# Nanobody mutants against a Haloarchaeobius DUF952 protein

The starting design is a nanobody (VHH) of 122 residues, set against a DUF952 domain-containing protein from Haloarchaeobius.

Target sequence: MGLILHIVPESDWDDDADEYRPPSLDEEGFIHCSKPEQVEDVANHPANDFPDDSLLVCIDESKVDADIEYEDGFPHIYGPLNTDAVASVVEFPITDEGEFGLPISVAMVEADVIKNSGT

Starting nanobody: QVQLQESGGGLVQAGGSLRLSCAASGNISSINGEGWYRQAPGKERELVAGIPRSGRTNYADSVKGRFTISRDNAKNTVYLQMNSLKPEDTAVYYCAVFKKIGGGPWDYEAYWGQGTQVTVSS

In silico complex, binder last:
Amino acid sequence: MGLILHIVPESDWDDDADEYRPPSLDEEGFIHCSKPEQVEDVANHPANDFPDDSLLVCIDESKVDADIEYEDGFPHIYGPLNTDAVASVVEFPITDEGEFGLPISVAMVEADVIKNSGT
Amino acid sequence: QVQLQESGGGLVQAGGSLRLSCAASGNISSINGEGWYRQAPGKERELVAGIPRSGRTNYADSVKGRFTISRDNAKNTVYLQMNSLKPEDTAVYYCAVFKKIGGGPWDYEAYWGQGTQVTVSS
């Protein structure tokens, strides 16, 4: 198990909440997540119009209370996200070329999540 | 429910330019983004350039600096200006429009044009 990521507009994220319930949970039954190697393609696809102030919610998969199922290689959380599973919340930066780029901080969070689960 | 009319393809020498057009009509009120894709013989269809509703463009690395996507909202038309064309740009080019149907990635309906051939000779 390792790190999974969720893209959320800054205005839709509440740092103080005990659980997170995006609209997809009611509309589709699950929360959409990505592996770190998937997230740039998702964010930059023209069908997905994420705001410039979007955040990456970095989730320790092993701490999520709800069931996680992978569909076409993408992780889906089938229930509300317990926020104590969140390892970090970081800005999703836009590069000089105008595209979302995965920040180096996510690689550091991923390494910490993997190291802690293996010890 | 969305009709796409592509134009502007053809045969051009290396170093030349083409401008592709894609006019959308029909039920267009919920389009969340547009894109140009291409497919060369024996290859997968690939995104060349995208323009979501916000206007934040993105490009395949192989075309950055040479191709420009733009949209004329009054005409419901998306363009691909292709400059400094190379033989490697030879492909069928497809216009796509996307209607968002849910909150997650891949939760969209895609509508495709019929494709227009671009052939770049050396």

All structures and binding changes here are computed, and none is measured. Numbering runs sequentially along each chain rather than following an antibody scheme.

The nanobody sits around the target's H45–D52 loop. CDR2 meets target P46, D49, F50 and D52 and extends to a second loop near target E99. CDR3 covers target H45, A47 and N48 and reaches target H32, V42 and F74. CDR1 and the framework also touch the site.

Each mutant is made from the parent, the best design so far, and replaces it only if predicted to bind better.

## 1. W106S

With W106S, predicted binding stays about where it is. The CDR3 tryptophan packs against target H45 and F74, whereas serine makes no lasting contact. Binder N32 and Y37 lose hydrogen bonds, while the backbone of binder P105 gains one to target N48. The large ring appears dispensable.

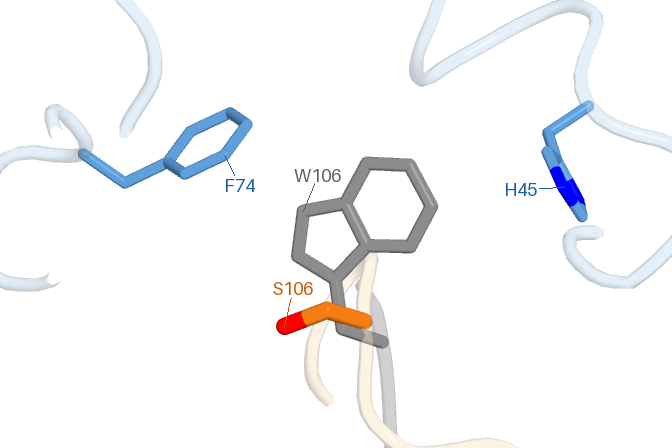
W106S beside target H45 and F74, with the old side chain gray, the new one orange and target residues blue. Each close-up shows one of several predicted models, with close polar atoms joined by dashes; the text follows the consensus of the predictions, so the two can differ.

## 2. R53N/S54Q

Predicted affinity for R53N/S54Q falls far below the parent's, and the model cannot place the mutant reliably. In the parent's CDR2, R53 only grazes target D49, but S54 hydrogen-bonds to it through both backbone and side chain. Glutamine may be too long for that arrangement, though either mutation could be responsible.

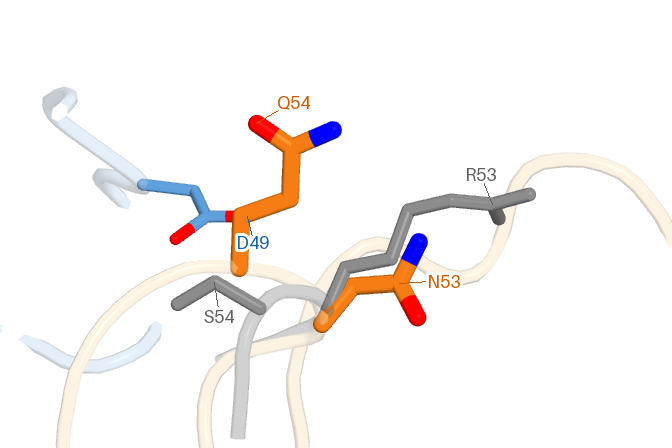
R53N/S54Q laid onto the parent's pose, near target D49.

## 3. S54P/Y59K

Carrying S54P/Y59K, the binder is expected to attach much less firmly, and no dependable pose emerges. Proline has neither the hydroxyl nor the backbone NH with which serine can engage target D49. Binder Y59, also in CDR2, bonds to target E99 through its backbone, which lysine could in principle preserve. That makes proline the likelier cause, without isolating it.

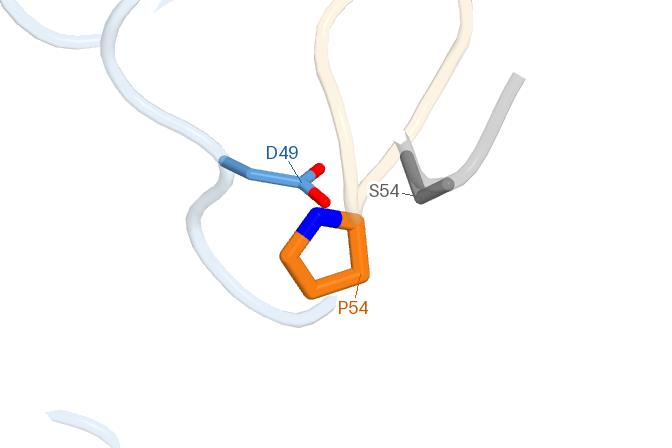
S54P superimposed on the parent's pose, with target D49.

## 4. P52T/R53S

P52T/R53S seems to enhance predicted affinity and becomes the parent. Threonine keeps proline's packing on target P46 and D49 and adds a hydrogen bond to D49, while binder position 53 remains marginal. Binder R56 and P105 gain hydrogen bonds, and binder N32, Y37 and L47 lose contacts. A donor beside the aspartate plausibly helps, but the two mutations share the credit.

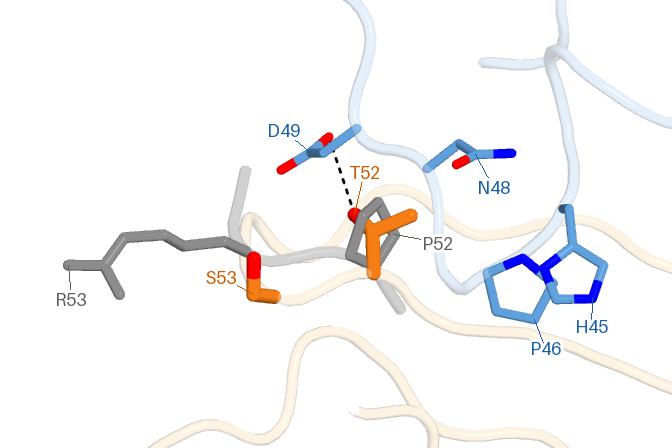
P52T/R53S with target H45, P46, N48 and D49.

## 5. N58Q

Modelled binding goes down with N58Q. Both amides pack against target N44 and E99 from CDR2, and binder N32 even recovers its hydrogen bond to the backbone of target A47. The contacts do not explain the decline.

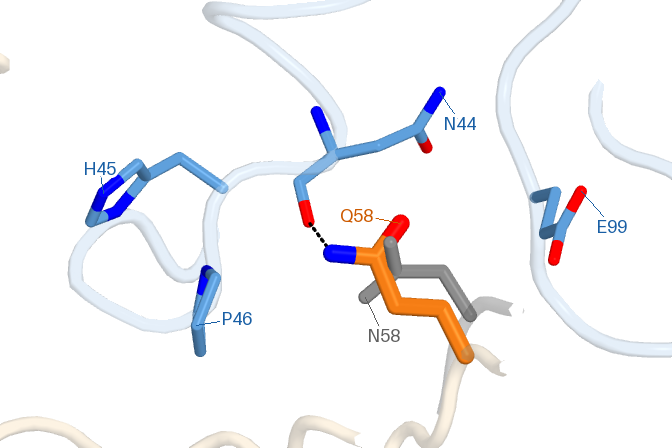
N58Q among target N44, H45, P46 and E99.

## 6. G103P

Predicted affinity with G103P improves on the parent, and the mutation is carried forward. The CDR3 glycine hardly reaches target E28, whereas proline lies against target P23, S24, E27 and E28. This added surface, perhaps with a stiffer loop, seems to outweigh the loss of binder K100's hydrogen bond to target N48.

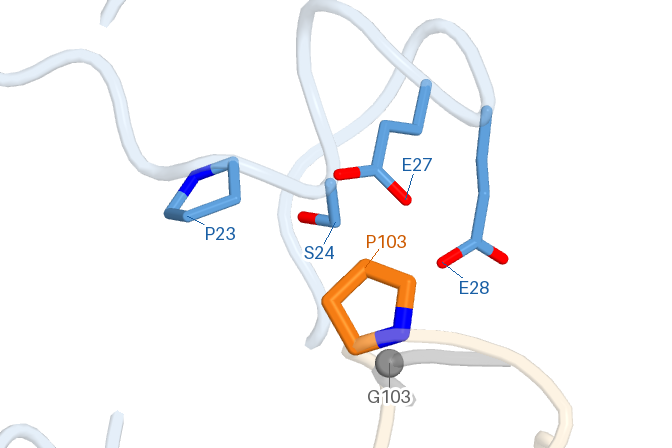
G103P alongside target P23, S24, E27 and E28.

## 7. G104E

With G104E, the binder is predicted to hold on far less firmly. Glycine makes only glancing contact with target E28 and H32. Glutamate packs on that histidine but brings a negative charge close to E28, and the neighboring binder prolines, P103 and P105, lose some packing. Repulsion may contribute, as may forcing a side chain into a turn suited to glycine.

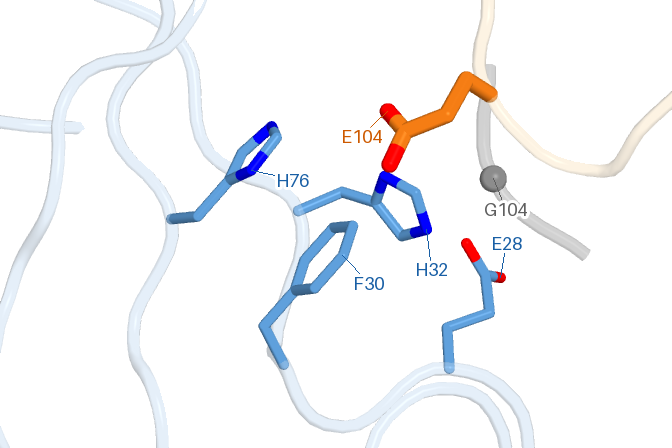
G104E with target E28, F30, H32 and H76.

## 8. E34M

E34M seems to leave computed affinity intact. This CDR1 position only brushes target P46 with either side chain, so removing its charge probably matters little. Binder K100 regains its hydrogen bond to target N48 without evident benefit.

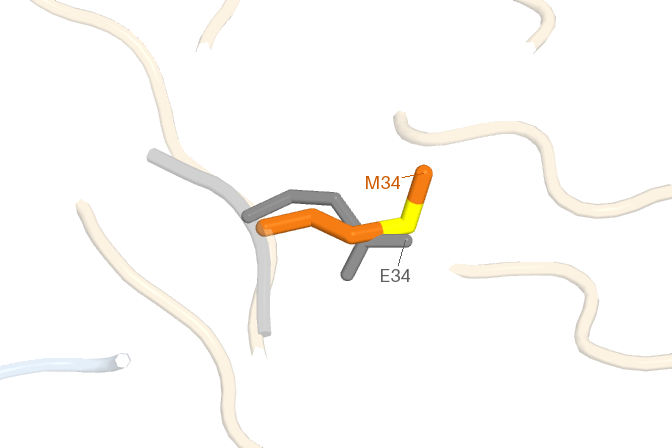
E34M, with no target residue close enough to be drawn.

## 9. S54G/Y108K

Predicted binding drops steeply with S54G/Y108K, and the pose becomes uncertain. Glycine removes the CDR2 hydroxyl that bonds to target D49. Lysine replaces a CDR3 ring that packs on target H45 and A47 and hydrogen-bonds to H45. Two separate parts of the interface change together, so their effects cannot be told apart.

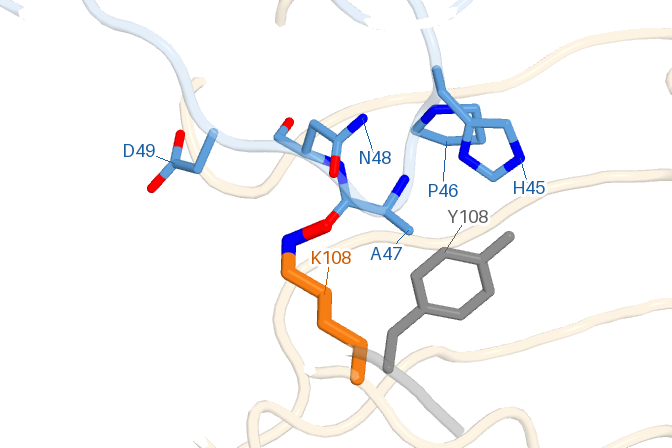
Y108K near target H45, P46, A47, N48 and D49.

## 10. P103F

Computed affinity for P103F declines from the parent. Phenylalanine covers the same target residues, P23, S24, E27 and E28, and adds a backbone hydrogen bond to E28. Nearby contacts shift: binder G104 bonds to target H32 as binder P105 leaves it, and binder W106 trades target V42 for H45. The contacts give no clear cause, though an aromatic ring may be a poor match for this acidic patch.

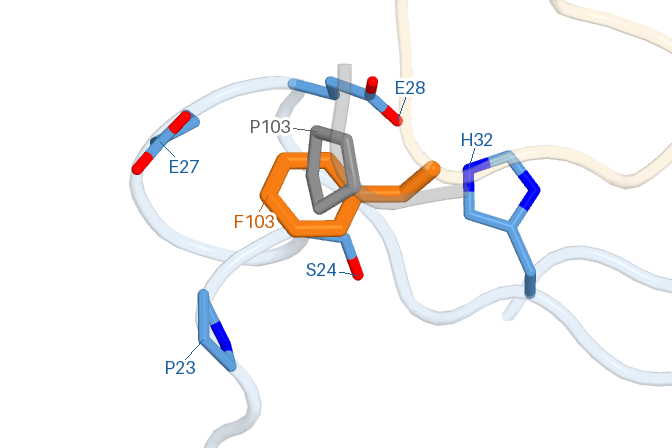
P103F against target P23, S24, E27, E28 and H32.

## 11. K100F

Carrying K100F, the binder is expected to attach much more weakly, with no trustworthy pose. In this parent, the CDR3 lysine only skims target A47 and N48, so its direct contacts hardly account for so large an effect. Its positive charge may suit the acidic target, or a rigid ring may disturb the loop.

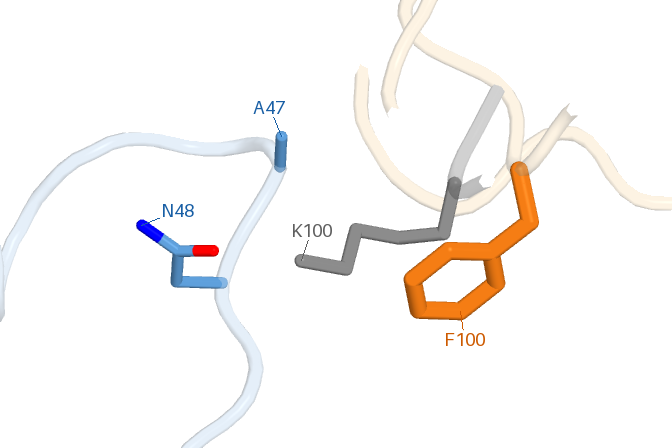
K100F laid onto the parent's pose, beside target A47 and N48.

## 12. T52N/Y108F

T52N/Y108F appears to raise predicted affinity, and both mutations enter the parent. Asparagine keeps the packing on target P46 and the hydrogen bond to target D49, and its amide also reaches the backbone of target N48. Phenylalanine gives up tyrosine's hydrogen bond to target H45 but still packs on H45 and A47.

Elsewhere, binder N58 bonds to the backbone of target N44, and binder S54 loses its backbone bond to D49. Neither mutation is tested alone, but the tyrosine hydroxyl is apparently not required.

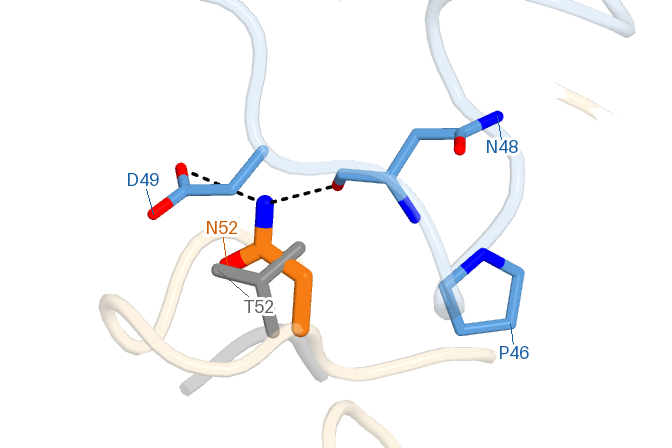
T52N with target P46, N48 and D49.

## 13. F108L

Modelled binding goes down with F108L. The phenyl ring rests on target H45 and A47, while leucine scarcely reaches either. Hydrophobicity alone seems insufficient here, and the reach and flat face of an aromatic ring probably matter.

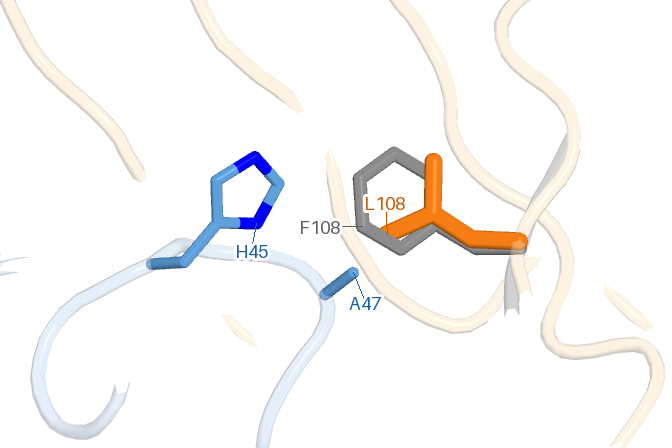
F108L next to target H45 and A47.

## 14. D107E

Predicted affinity with D107E is lower than the parent's. The CDR3 aspartate already lies near the like charge of target E28, and the longer glutamate presses against that residue, which plausibly worsens the repulsion. Farther off, binder K64 gains packing on target E97 and binder R56 loses it on target G98.

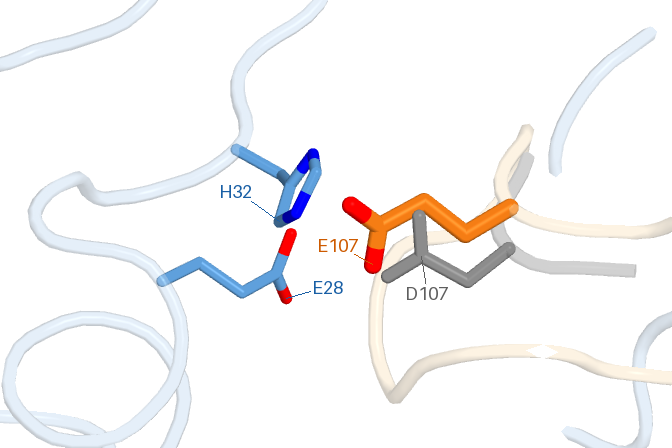
D107E near target E28 and H32.

## 15. W106E

With W106E, the binder is expected to attach more firmly, and this mutant becomes the parent. Tryptophan packs on target V42, H45 and F74. Glutamate still touches F74, packs on target H32, and hydrogen-bonds to both H32 and target H76. Binder D107 also bonds to H32 and binder P105 gains target F50, although CDR2 loses polar contacts with target D49 and N44.

Since serine here is neutral in an earlier parent, the gain probably comes from a carboxylate long enough to reach the histidines, rather than from removing the ring.

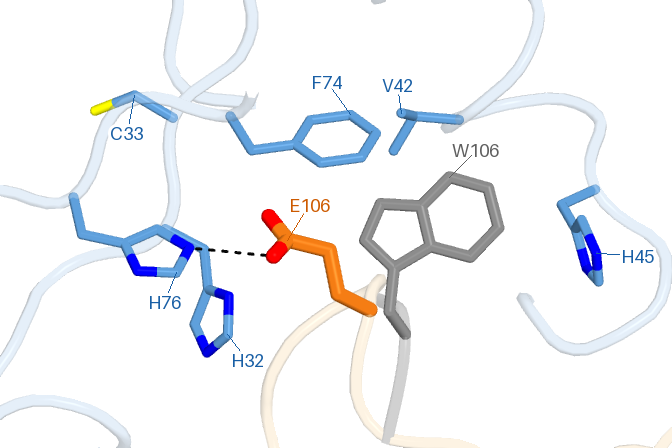
W106E among target H32, C33, V42, H45, F74 and H76.

## 16. R56N/N58Y

R56N/N58Y seems to leave predicted affinity about the same. Arginine forms a salt bridge with target D52, bonds to the backbone of target F50, and packs on target I94 and G98. Asparagine gives all this up and merely brushes target D49. At binder position 58, tyrosine packs on target N44 and E99 as asparagine does. Either the arginine is worth less than its contacts suggest, or the tyrosine compensates.

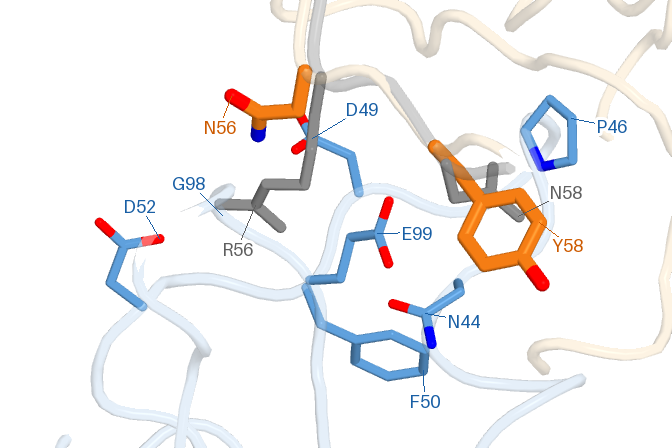
R56N/N58Y with target N44, D49, F50, D52, G98 and E99.

## 17. N32I/G104R

Computed binding falls sharply with N32I/G104R. In CDR1, isoleucine packs on target A47, which asparagine only grazes. Arginine, unlike glycine, reaches target F30 and forms a salt bridge with target E71, but binder P103 loses target S24 and E27, and binder K100 loses A47.

Both glutamate and arginine at binder position 104 thus accompany a loss of P103 packing. This suggests a need for glycine regardless of charge, although N32I may share the blame.

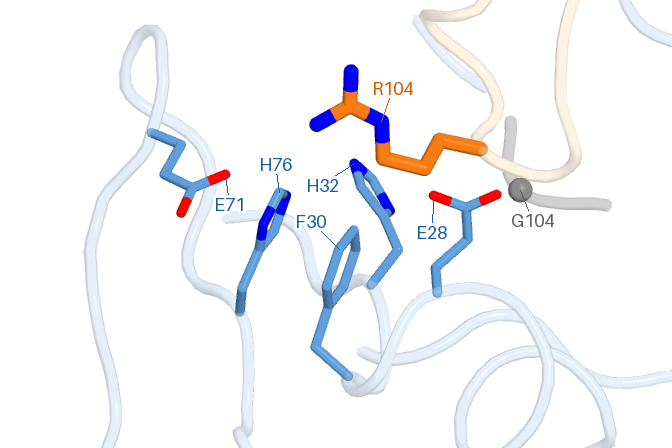
G104R with target E28, F30, H32, E71 and H76.

## 18. P103R

Predicted affinity for P103R is about level with the parent's, so proline stays. Arginine keeps the packing on target S24, E27 and E28, reaches target P23, forms a salt bridge with E27 and bonds to E28 through its backbone. Binder P105 and D107 lose contact with target H32 as binder G104 gains it. Favorable charge may offset the loss of proline's rigidity, compensation that phenylalanine cannot offer.

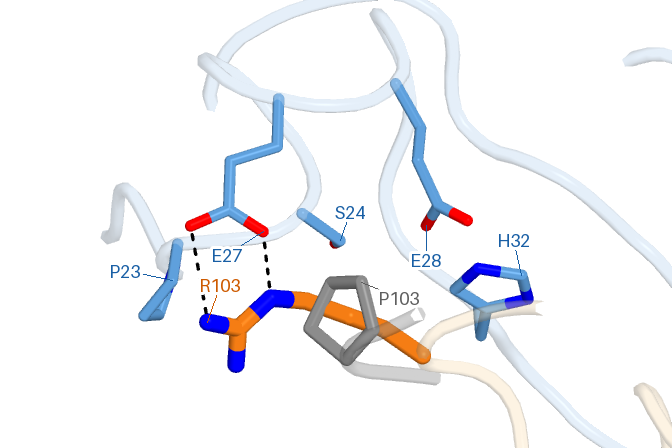
P103R beside target P23, S24, E27, E28 and H32.

## The best design and what the target wants

The best design comes from mutant 15 and carries P52N/R53S/G103P/W106E/Y108F relative to the start. It is predicted to bind far better than the starting nanobody, with a confidently modelled interface.

Final nanobody: QVQLQESGGGLVQAGGSLRLSCAASGNISSINGEGWYRQAPGKERELVAGINSSGRTNYADSVKGRFTISRDNAKNTVYLQMNSLKPEDTAVYYCAVFKKIGPGPEDFEAYWGQGTQVTVSS

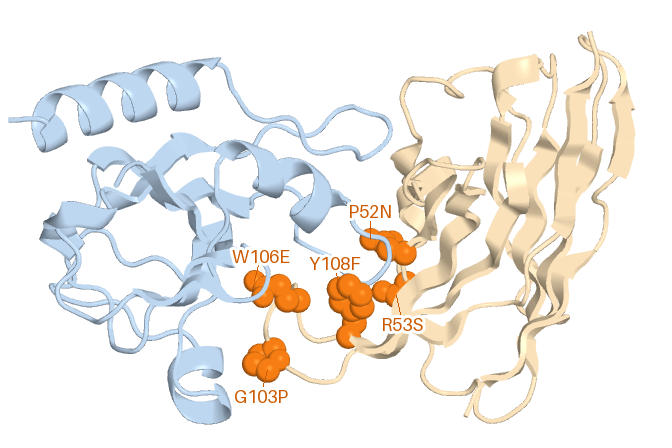
The final complex, with the target pale blue, the binder pale orange and side chains that differ from the start as orange spheres.

In CDR2, the predictions favor compact hydrogen-bond donors around target N48 and D49, supplied by binder N52 and S54. Every mutant replacing S54 fares much worse, though each carries a second mutation. Binder position 58 does better with asparagine than glutamine, and R56 can be given up, at least alongside N58Y.

In CDR3, they favor proline at binder position 103 against target S24, E27 and E28, with arginine about as good, followed by glycine at 104. Binder position 106 benefits from a glutamate that reaches target H32 and H76. Position 108 suits an aromatic ring over target H45 and A47, a surface also covered by the untested binder F98. Lysine is worth keeping at binder position 100.

The predictions argue against phenylalanine at binder positions 100 and 103, leucine at 108, and glutamate at 104 or 107. Acidic side chains appear to help where they meet the target's histidines and to hurt where they crowd its E28.